Side-chain swaps in a nanobody designed against a Thermofilum DUF2250 protein

The target was a DUF2250 domain-containing protein from Thermofilum, possibly just one domain of it: MEELEKILKRNDAESTLILDVLRALTVFGGSLWLSELGDAISRVRLGETGYVFDEKAVLKALKKLSSLGVVSLEEKVRASDKASGEKDFLIRLVSEEARRLLLGDPVINNYYSSIAKQGF

The starting binder was a 120-residue nanobody, numbered here sequentially rather than by an antibody scheme: QVQLQESGGGLVQPGGSLRLSCTASESLRGSIFRGWYRQISGKERELVARIFTFMPFTDYSDSVKGRFTITRDNTKNTVYLQMNSLKRGDTAVYYCNALLLESLRVTNIWGQGTQVTVSS

The predicted pose of the binder on its target:
Amino acid sequence: MEELEKILKRNDAESTLILDVLRALTVFGGSLWLSELGDAISRVRLGETGYVFDEKAVLKALKKLSSLGVVSLEEKVRASDKASGEKDFLIRLVSEEARRLLLGDPVINNYYSSIAKQGF
Amino acid sequence: QVQLQESGGGLVQPGGSLRLSCTASESLRGSIFRGWYRQISGKERELVARIFTFMPFTDYSDSVKGRFTITRDNTKNTVYLQMNSLKRGDTAVYYCNALLLESLRVTNIWGQGTQVTVSS
Repeated sequence: MEELEKILKRNDAESTLILDVLRALTVFGGSLWLSELGDAISRVRLGETGYVFDEKAVLKALKKLSSLGVVSLEEKVRASDKASGEKDFLIRLVSEEARRLLLGDPVINNYYSSIAKQGF
Repeated sequence: QVQLQESGGGLVQPGGSLRLSCTASESLRGSIFRGWYRQISGKERELVARIFTFMPFTDYSDSVKGRFTITRDNTKNTVYLQMNSLKRGDTAVYYCNALLLESLRVTNIWGQGTQVTVSS
């Protein structure tokens, strides 16, 4: 956990992406397919990311998070319009301590506030 | 369609207590959180309290911290707001709320509101 906290304090492109991955996982129930991740991040950030989604950078961030025991990555077949399905990676948030860090996150709270206003 | 029903509002003296209940018409196991907002006359609706489904985490507005407590009973599909040390400034219509998640779709459900009046 100290390693994750140090990374998140850096305020560089990699740390920003790592934080946005964790935000999306937190908001969307603790697991996401890699193919969903860009859309999920965009939704949490209300379309205002400030960077282009780059699959290579994302895979590097996910491997780092996996090595820290924060997420798990598993190649699986998901349902699709193909009869045999499609190969994808299932990303799961597995660290309870990381979950706790994100529950007070300002970006997540702003997302929830935005959605709450739409209901009036 | 899921419906939320509030109960427990009413007239109370300053310093008194009330307990609000919000019962859902069916199980909301897919909710992100359930909570309470209020609308003080002449003001915008504001968050009072919310309780998250997948973590023991509650969030309170600063104006009610230490006085209000949100709890839930999943067997009754019900969320409670215990309101202690009530002040005249707590007079408002209180709305219960649920934020539902289905895949990447997030939907608000709102109750009809219950009046709380703290009289002099």

The site was mostly helical. In the starting model, the target's Tyr112 met the binder's Phe33 from CDR1, Arg50 and Phe52 from CDR2, and Leu99 from CDR3. CDR2 also reached the target's Arg99 and Leu103, while CDR3 lay against Phe28 and the stretch from Asp39 to Arg43. The binder's framework residues Tyr37, Arg45 and Trp110 covered the target from Ala116 to Phe120.

All structures and effects on binding described here were computed, not measured. Each variant was made from, and compared with, the best design so far, called the baseline.

R50I was predicted to bind more weakly. In CDR2, the binder's Arg50 had hydrogen-bonded to the target's Asn109 and packed against Tyr112. Isoleucine is shorter and has no polar group to make that bond, a plausible cause, although the variant could not be placed on the target with confidence.

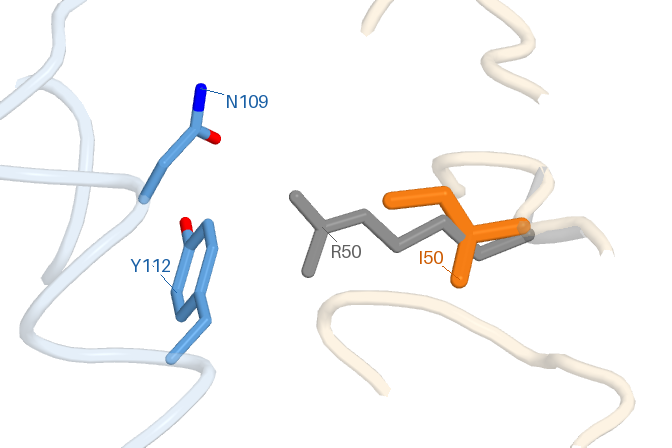
R50I laid onto the baseline pose near the target's Asn109 and Tyr112, with the old side chain gray, the new one orange and target residues blue. Dashes in these pictures mark polar contacts in a single prediction; a bond that most other predictions lack is treated as absent in the text.

With M55Q, predicted affinity fell. Met55, also in CDR2, had rested on the target's Arg99, Arg100 and Leu103. Glutamine has a similar reach but ends in a polar amide, which may be a poor match for a leucine and the hydrocarbon stems of arginines. Its modelled position was unreliable.

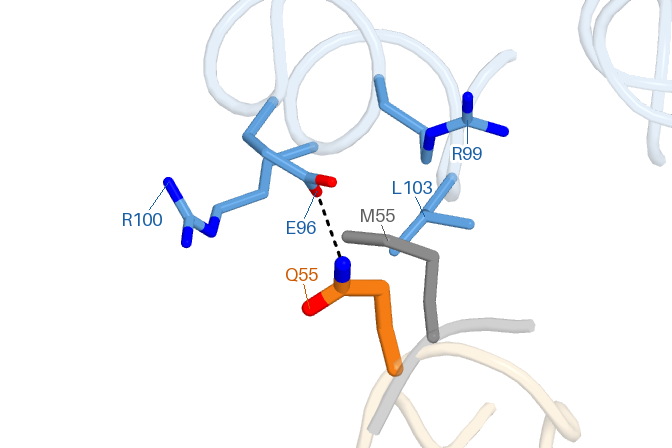
M55Q beside the target's Arg99, Arg100 and Leu103.

The predicted effect of L99W was negative. The binder's Leu99, in CDR3, had packed against the target's Tyr112, and with tryptophan no dependable pose emerged. The indole may have been too large for a spot already surrounded by other binder side chains.

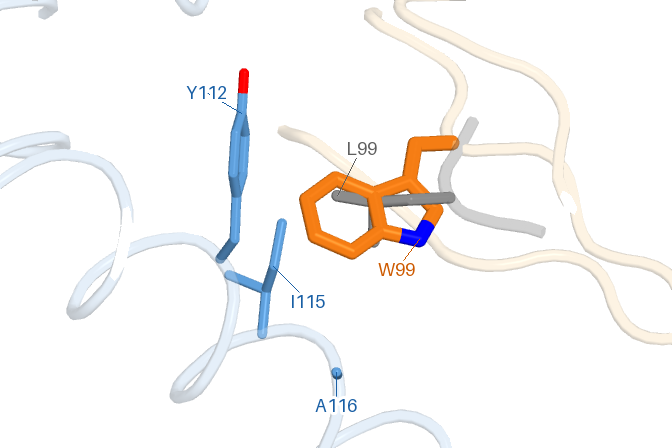
L99W with the target's Tyr112, Ile115 and Ala116.

I32D also lowered predicted affinity. Ile32, in CDR1, had only grazed the target's Val27 and Tyr112. The variant's placement was uncertain, but a carboxylate beside these largely nonpolar groups would probably lose water without gaining a charged partner.

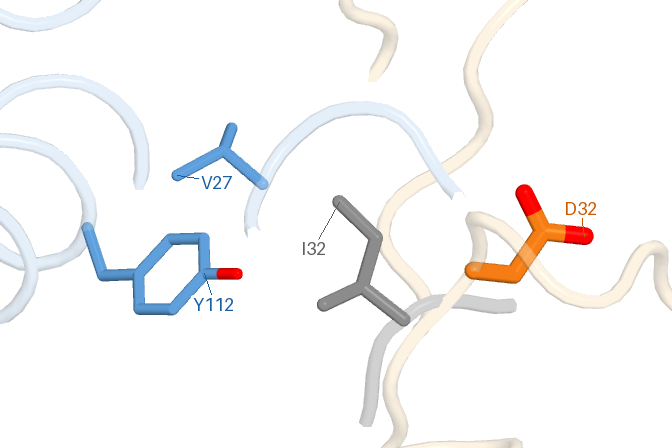
I32D near the target's Val27 and Tyr112.

The double swap R50T/L101F was predicted to bind more weakly. Threonine replaced the arginine that had reached the target's Asn109 and Tyr112, while phenylalanine put a rigid ring where CDR3's Leu101 had packed on the target's Phe28. The model did not settle on a pose, and the loss could not be assigned to either swap.

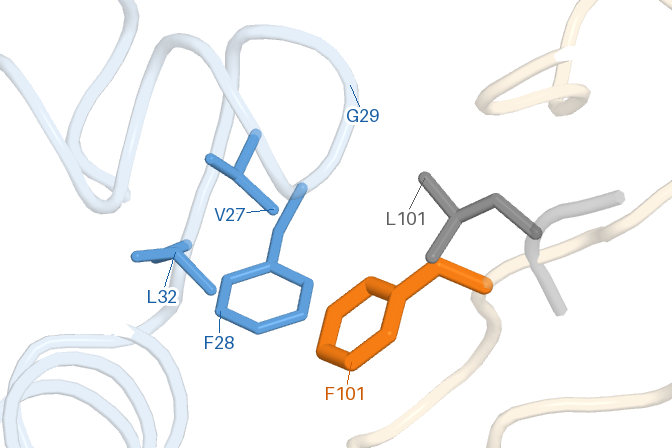
The L101F swap beside the target's Val27, Phe28, Gly29 and Leu32.

For L99I/N108V, the predicted effect was negative. In the baseline, the binder's Leu99 lay on the target's Tyr112, and Asn108 of CDR3 packed against the target's Ile115 and hydrogen-bonded to its backbone. Both replacements branch at the beta carbon, adding bulk close to the main chain. With both changed at once and the pose in doubt, their contributions could not be separated.

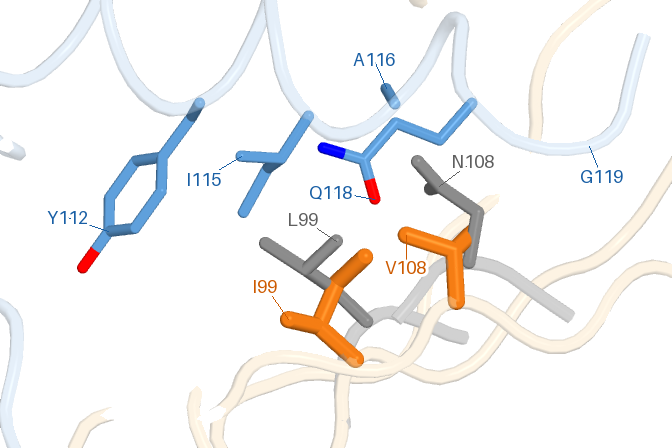
L99I and N108V with the target's Tyr112, Ile115, Ala116 and Gly119.

F52V reduced predicted affinity. The ring of Phe52, in CDR2, had spanned the target's Leu103 and Tyr112. Valine is still hydrophobic but probably too short to bridge them, though the resulting model was too uncertain to show this.

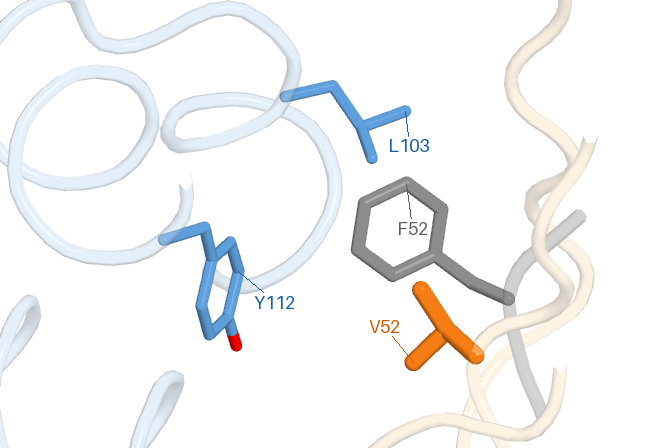
F52V near the target's Leu103 and Tyr112.

R50K was predicted to bind more weakly, and it gave no trustworthy pose. Lysine kept the positive charge of the binder's Arg50, so charge alone was apparently not enough. The flat guanidinium group, which can donate hydrogen bonds and lie against a ring, may have been what suited the target's Asn109 and Tyr112.

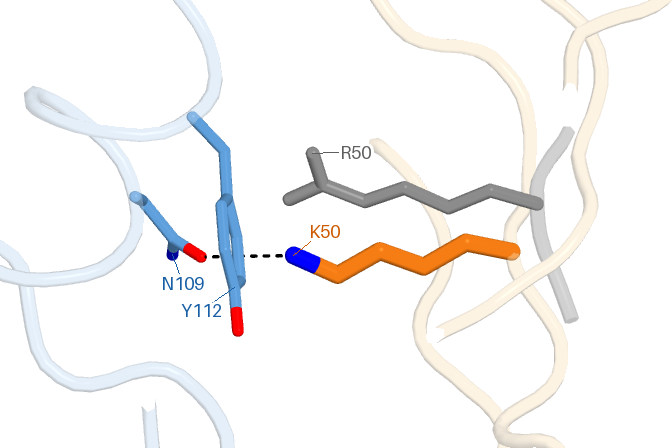
R50K laid onto the baseline pose by the target's Asn109 and Tyr112.

Predicted affinity fell with L99R. A compact hydrophobic side chain on the target's Tyr112 gave way to a long charged one, and the binding geometry became unclear. Arginine can pair well with tyrosine, but at this binder position it may have lacked room or a way to keep its charge solvated.

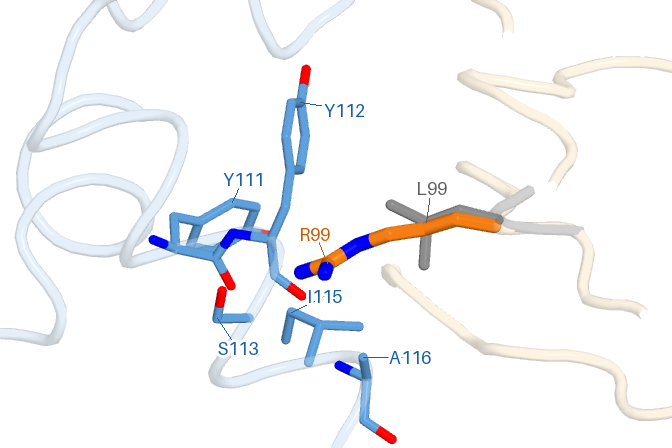
L99R laid onto the baseline pose near the target's Tyr111, Tyr112, Ile115 and Ala116.

N108K had a negative predicted effect. It removed the binder amide that had bonded to the backbone of the target's Ile115 and introduced a longer, charged chain. No convincing pose was found, though lysine may have been hard to accommodate so close to the target helix.

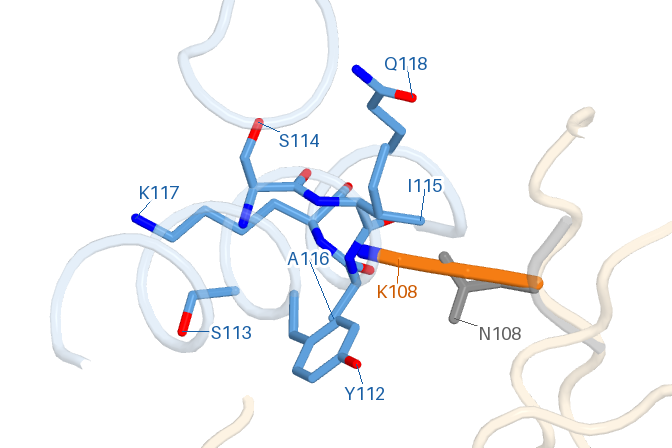
N108K laid onto the baseline pose along the target's Tyr112 to Gln118.

L99F was predicted to bind more weakly. Swapping the binder's leucine for phenylalanine might have allowed ring stacking with the target's Tyr112, but the complex could not be modelled reliably. Together with the other swaps here, this suggested that leucine's shape mattered more than hydrophobicity alone.

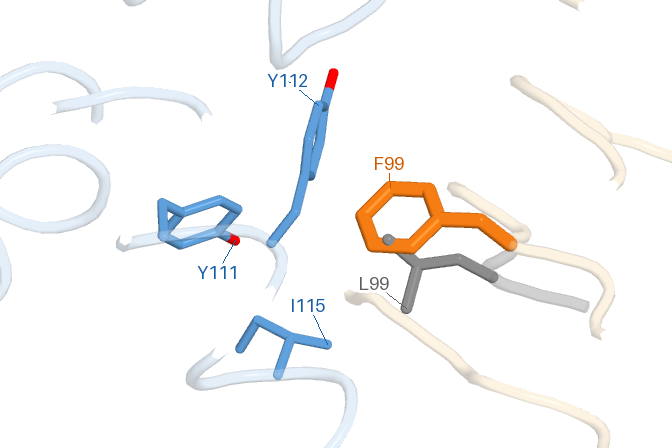
L99F beside the target's Tyr111, Tyr112 and Ile115.

N108A was predicted to bind more tightly and became the new baseline. Alanine gave up the hydrogen bond to the backbone of the target's Ile115 and only brushed Ile115, Ala116 and Gly119. Those contacts did not explain the gain. One reading is that a small side chain let the binder settle against the helix, which would fit the poorer predictions for lysine and the valine-containing double swap.

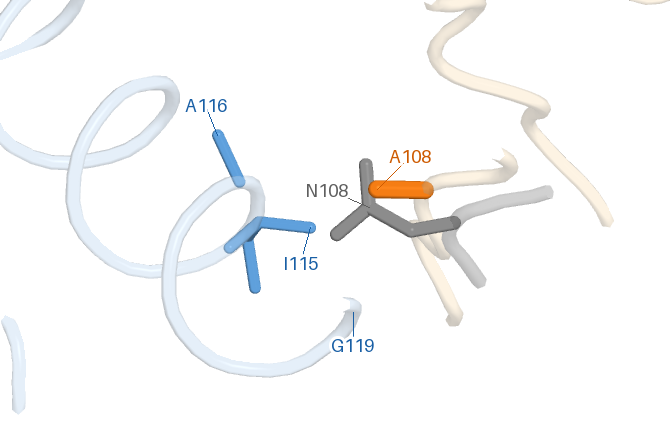
N108A facing the target's Ile115, Ala116 and Gly119.

On this baseline, I32W made predicted affinity fall sharply. The binder's Ile32 now packed against the target's Tyr112, and tryptophan left the pose unresolved. Since both aspartate and a large aromatic had fared poorly, the position seemed to suit a nonpolar side chain of moderate size.

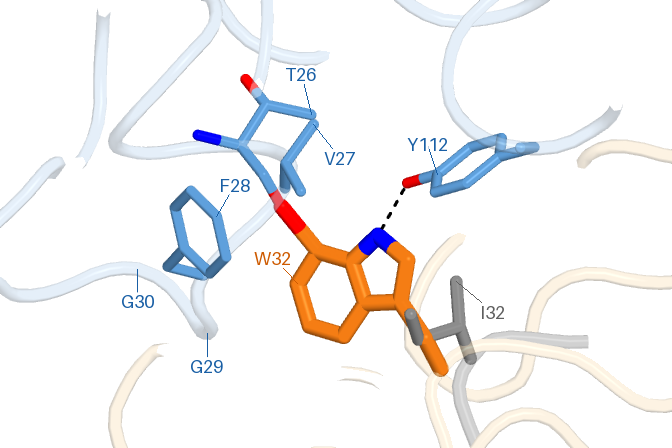
I32W near the target's Thr26 to Gly30 and Tyr112.

The predicted effect of R50P was negative. The binder's hydrogen bond to the target's Asn109 disappeared, and proline made no lasting contact in its place. The binder also shifted, and its Phe33 came off the target's Tyr112. Arg50 may therefore have helped hold its neighbours in position, although proline could also have distorted the backbone.

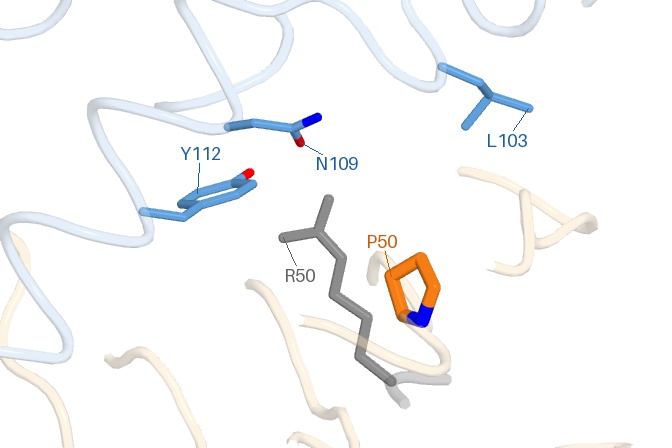
R50P with the target's Leu103, Asn109 and Tyr112.

R50L was predicted to bind much more weakly, with no well-defined pose. Leucine could not reproduce the arginine's hydrogen bond to the target's Asn109. Every replacement at this binder position had lacked arginine's reach and guanidinium group, a likely common cause of the losses.

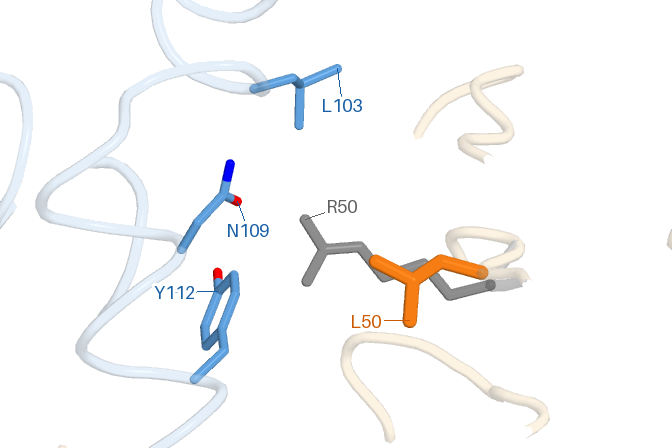
R50L laid onto the baseline pose near the target's Leu103, Asn109 and Tyr112.

With F54A, predicted affinity rose, and the swap was carried forward alongside N108A. Neither phenylalanine nor alanine at this CDR2 position kept any consistent contact with the target, so the interface offered no direct explanation. Removing the ring may have altered how the loop presented its neighbouring residues.

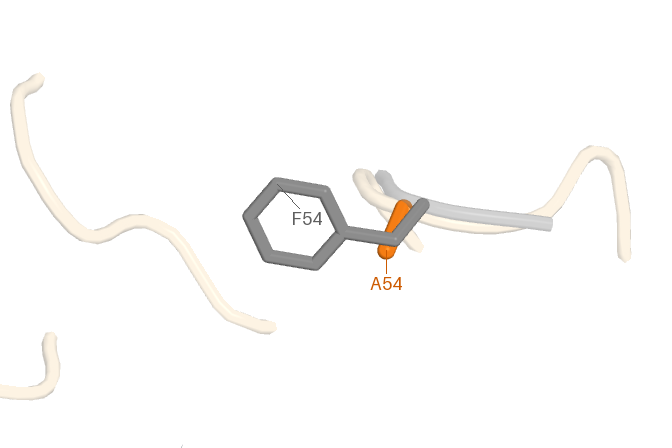
F54A, with no target residue close enough to be drawn.

R34I/S103G was predicted to bind more tightly, and both swaps joined the baseline. Binder position 34, in CDR1, stayed clear of the target as either arginine or isoleucine, and position 103, in CDR3, only skimmed the target's Phe28 as either serine or glycine. The new contacts appeared elsewhere: the binder's Val106 gained packing on Phe28, and Ala108 on the target's Ala116. Glycine's flexibility or altered packing around position 34 may have reseated CDR3, but neither swap was tried alone.

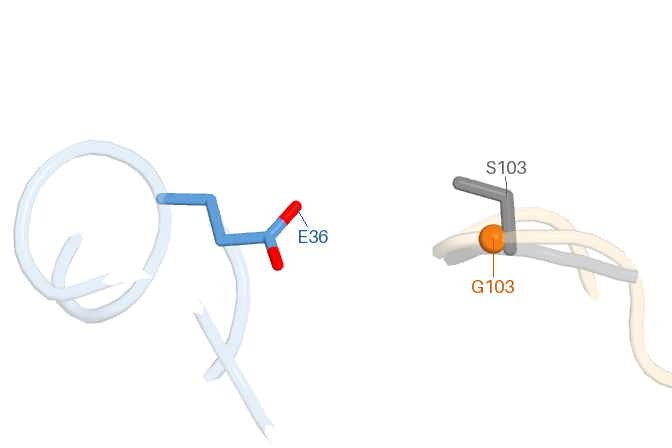
The S103G swap with the target's Glu36.

L99I, now on its own, had a strongly negative predicted effect. Where leucine had packed on the target's Tyr112, isoleucine made only glancing contact with Tyr112 and Ile115. The binder's Met55 also lost its packing on the target's Arg99, and Leu104 lost Asp39 and Ala40. Moving a single methyl branch thus seemed to loosen distant parts of the interface, again pointing to a close fit around leucine.

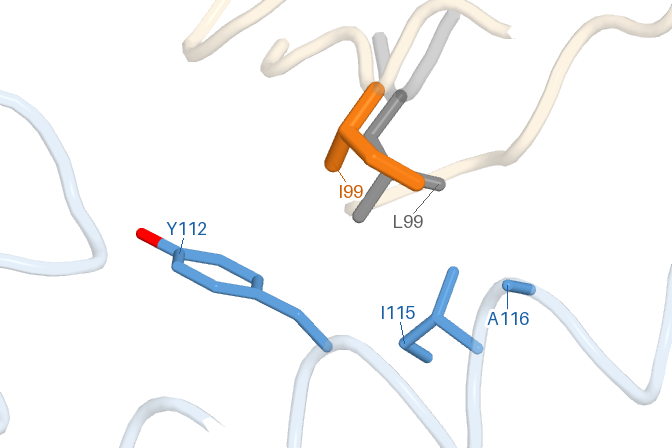
L99I beside the target's Tyr112, Ile115 and Ala116.

V106A was predicted to bind more weakly. Val106, in CDR3, had packed against the target's Phe28, Tyr111 and Ile115, whereas alanine retained only Ile115. Valine's methyl groups probably filled the space between these hydrophobic side chains, and trimming them left the aromatics out of reach.

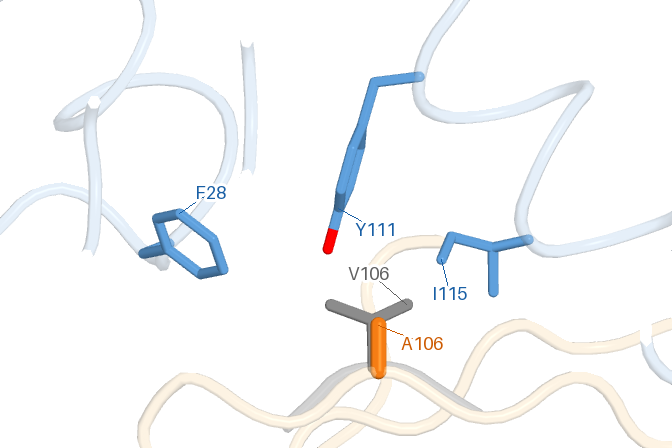
V106A with the target's Phe28, Tyr111 and Ile115.

The best design overall was R34I/F54A/S103G/N108A, predicted to bind much more tightly than the start and modelled with a confident interface: QVQLQESGGGLVQPGGSLRLSCTASESLRGSIFIGWYRQISGKERELVARIFTAMPFTDYSDSVKGRFTITRDNTKNTVYLQMNSLKRGDTAVYYCNALLLEGLRVTAIWGQGTQVTVSS

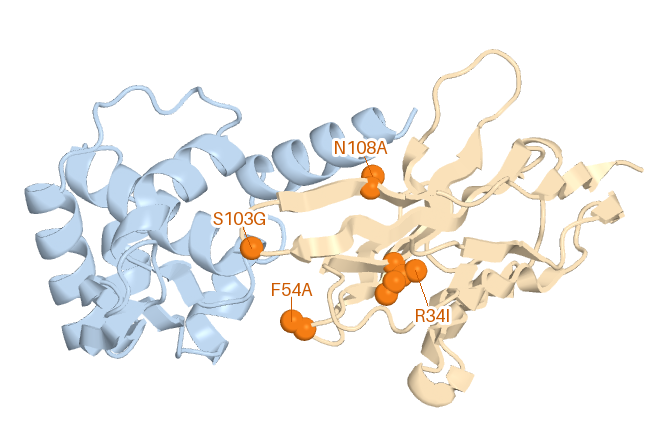
The final complex, with the target pale blue, the binder pale orange and the side chains that differ from the start as orange spheres.

Taken together, the predictions favored a closely fitted, mostly hydrophobic surface around the target's Tyr112, supplied by the binder's Ile32, Phe33, Phe52 and Leu99. Position 99 preferred leucine to its isomer, to aromatics and to arginine. Position 32 disfavored both a negative charge and tryptophan, and position 52 preferred its ring to valine. The binder's Arg50 provided a hydrogen bond to the target's Asn109 that appeared worth keeping, with even lysine a poorer choice. Against the target's Arg99, methionine at binder position 55 was favored over glutamine.

The target's Phe28, Tyr111 and Ile115 called for a hydrophobic side chain larger than alanine at binder position 106, whereas position 108, facing Ile115 and Ala116, did best with alanine, even at the cost of a hydrogen bond. Other binder contacts stood in the final model without being tested individually: Phe57 on the target's Leu103, Leu101 on Phe28, Leu104 on Phe28, Asp39, Ala40 and Arg43 with a backbone hydrogen bond to the last, Arg45 on Phe120, and Trp110 along Ala116, Gly119 and Phe120. Overall, the predictions favored preserving these packed side chains, avoiding added bulk or charge among them, and seeking gains at positions with little direct contact, as with Ala54 and the Ile34/Gly103 pair.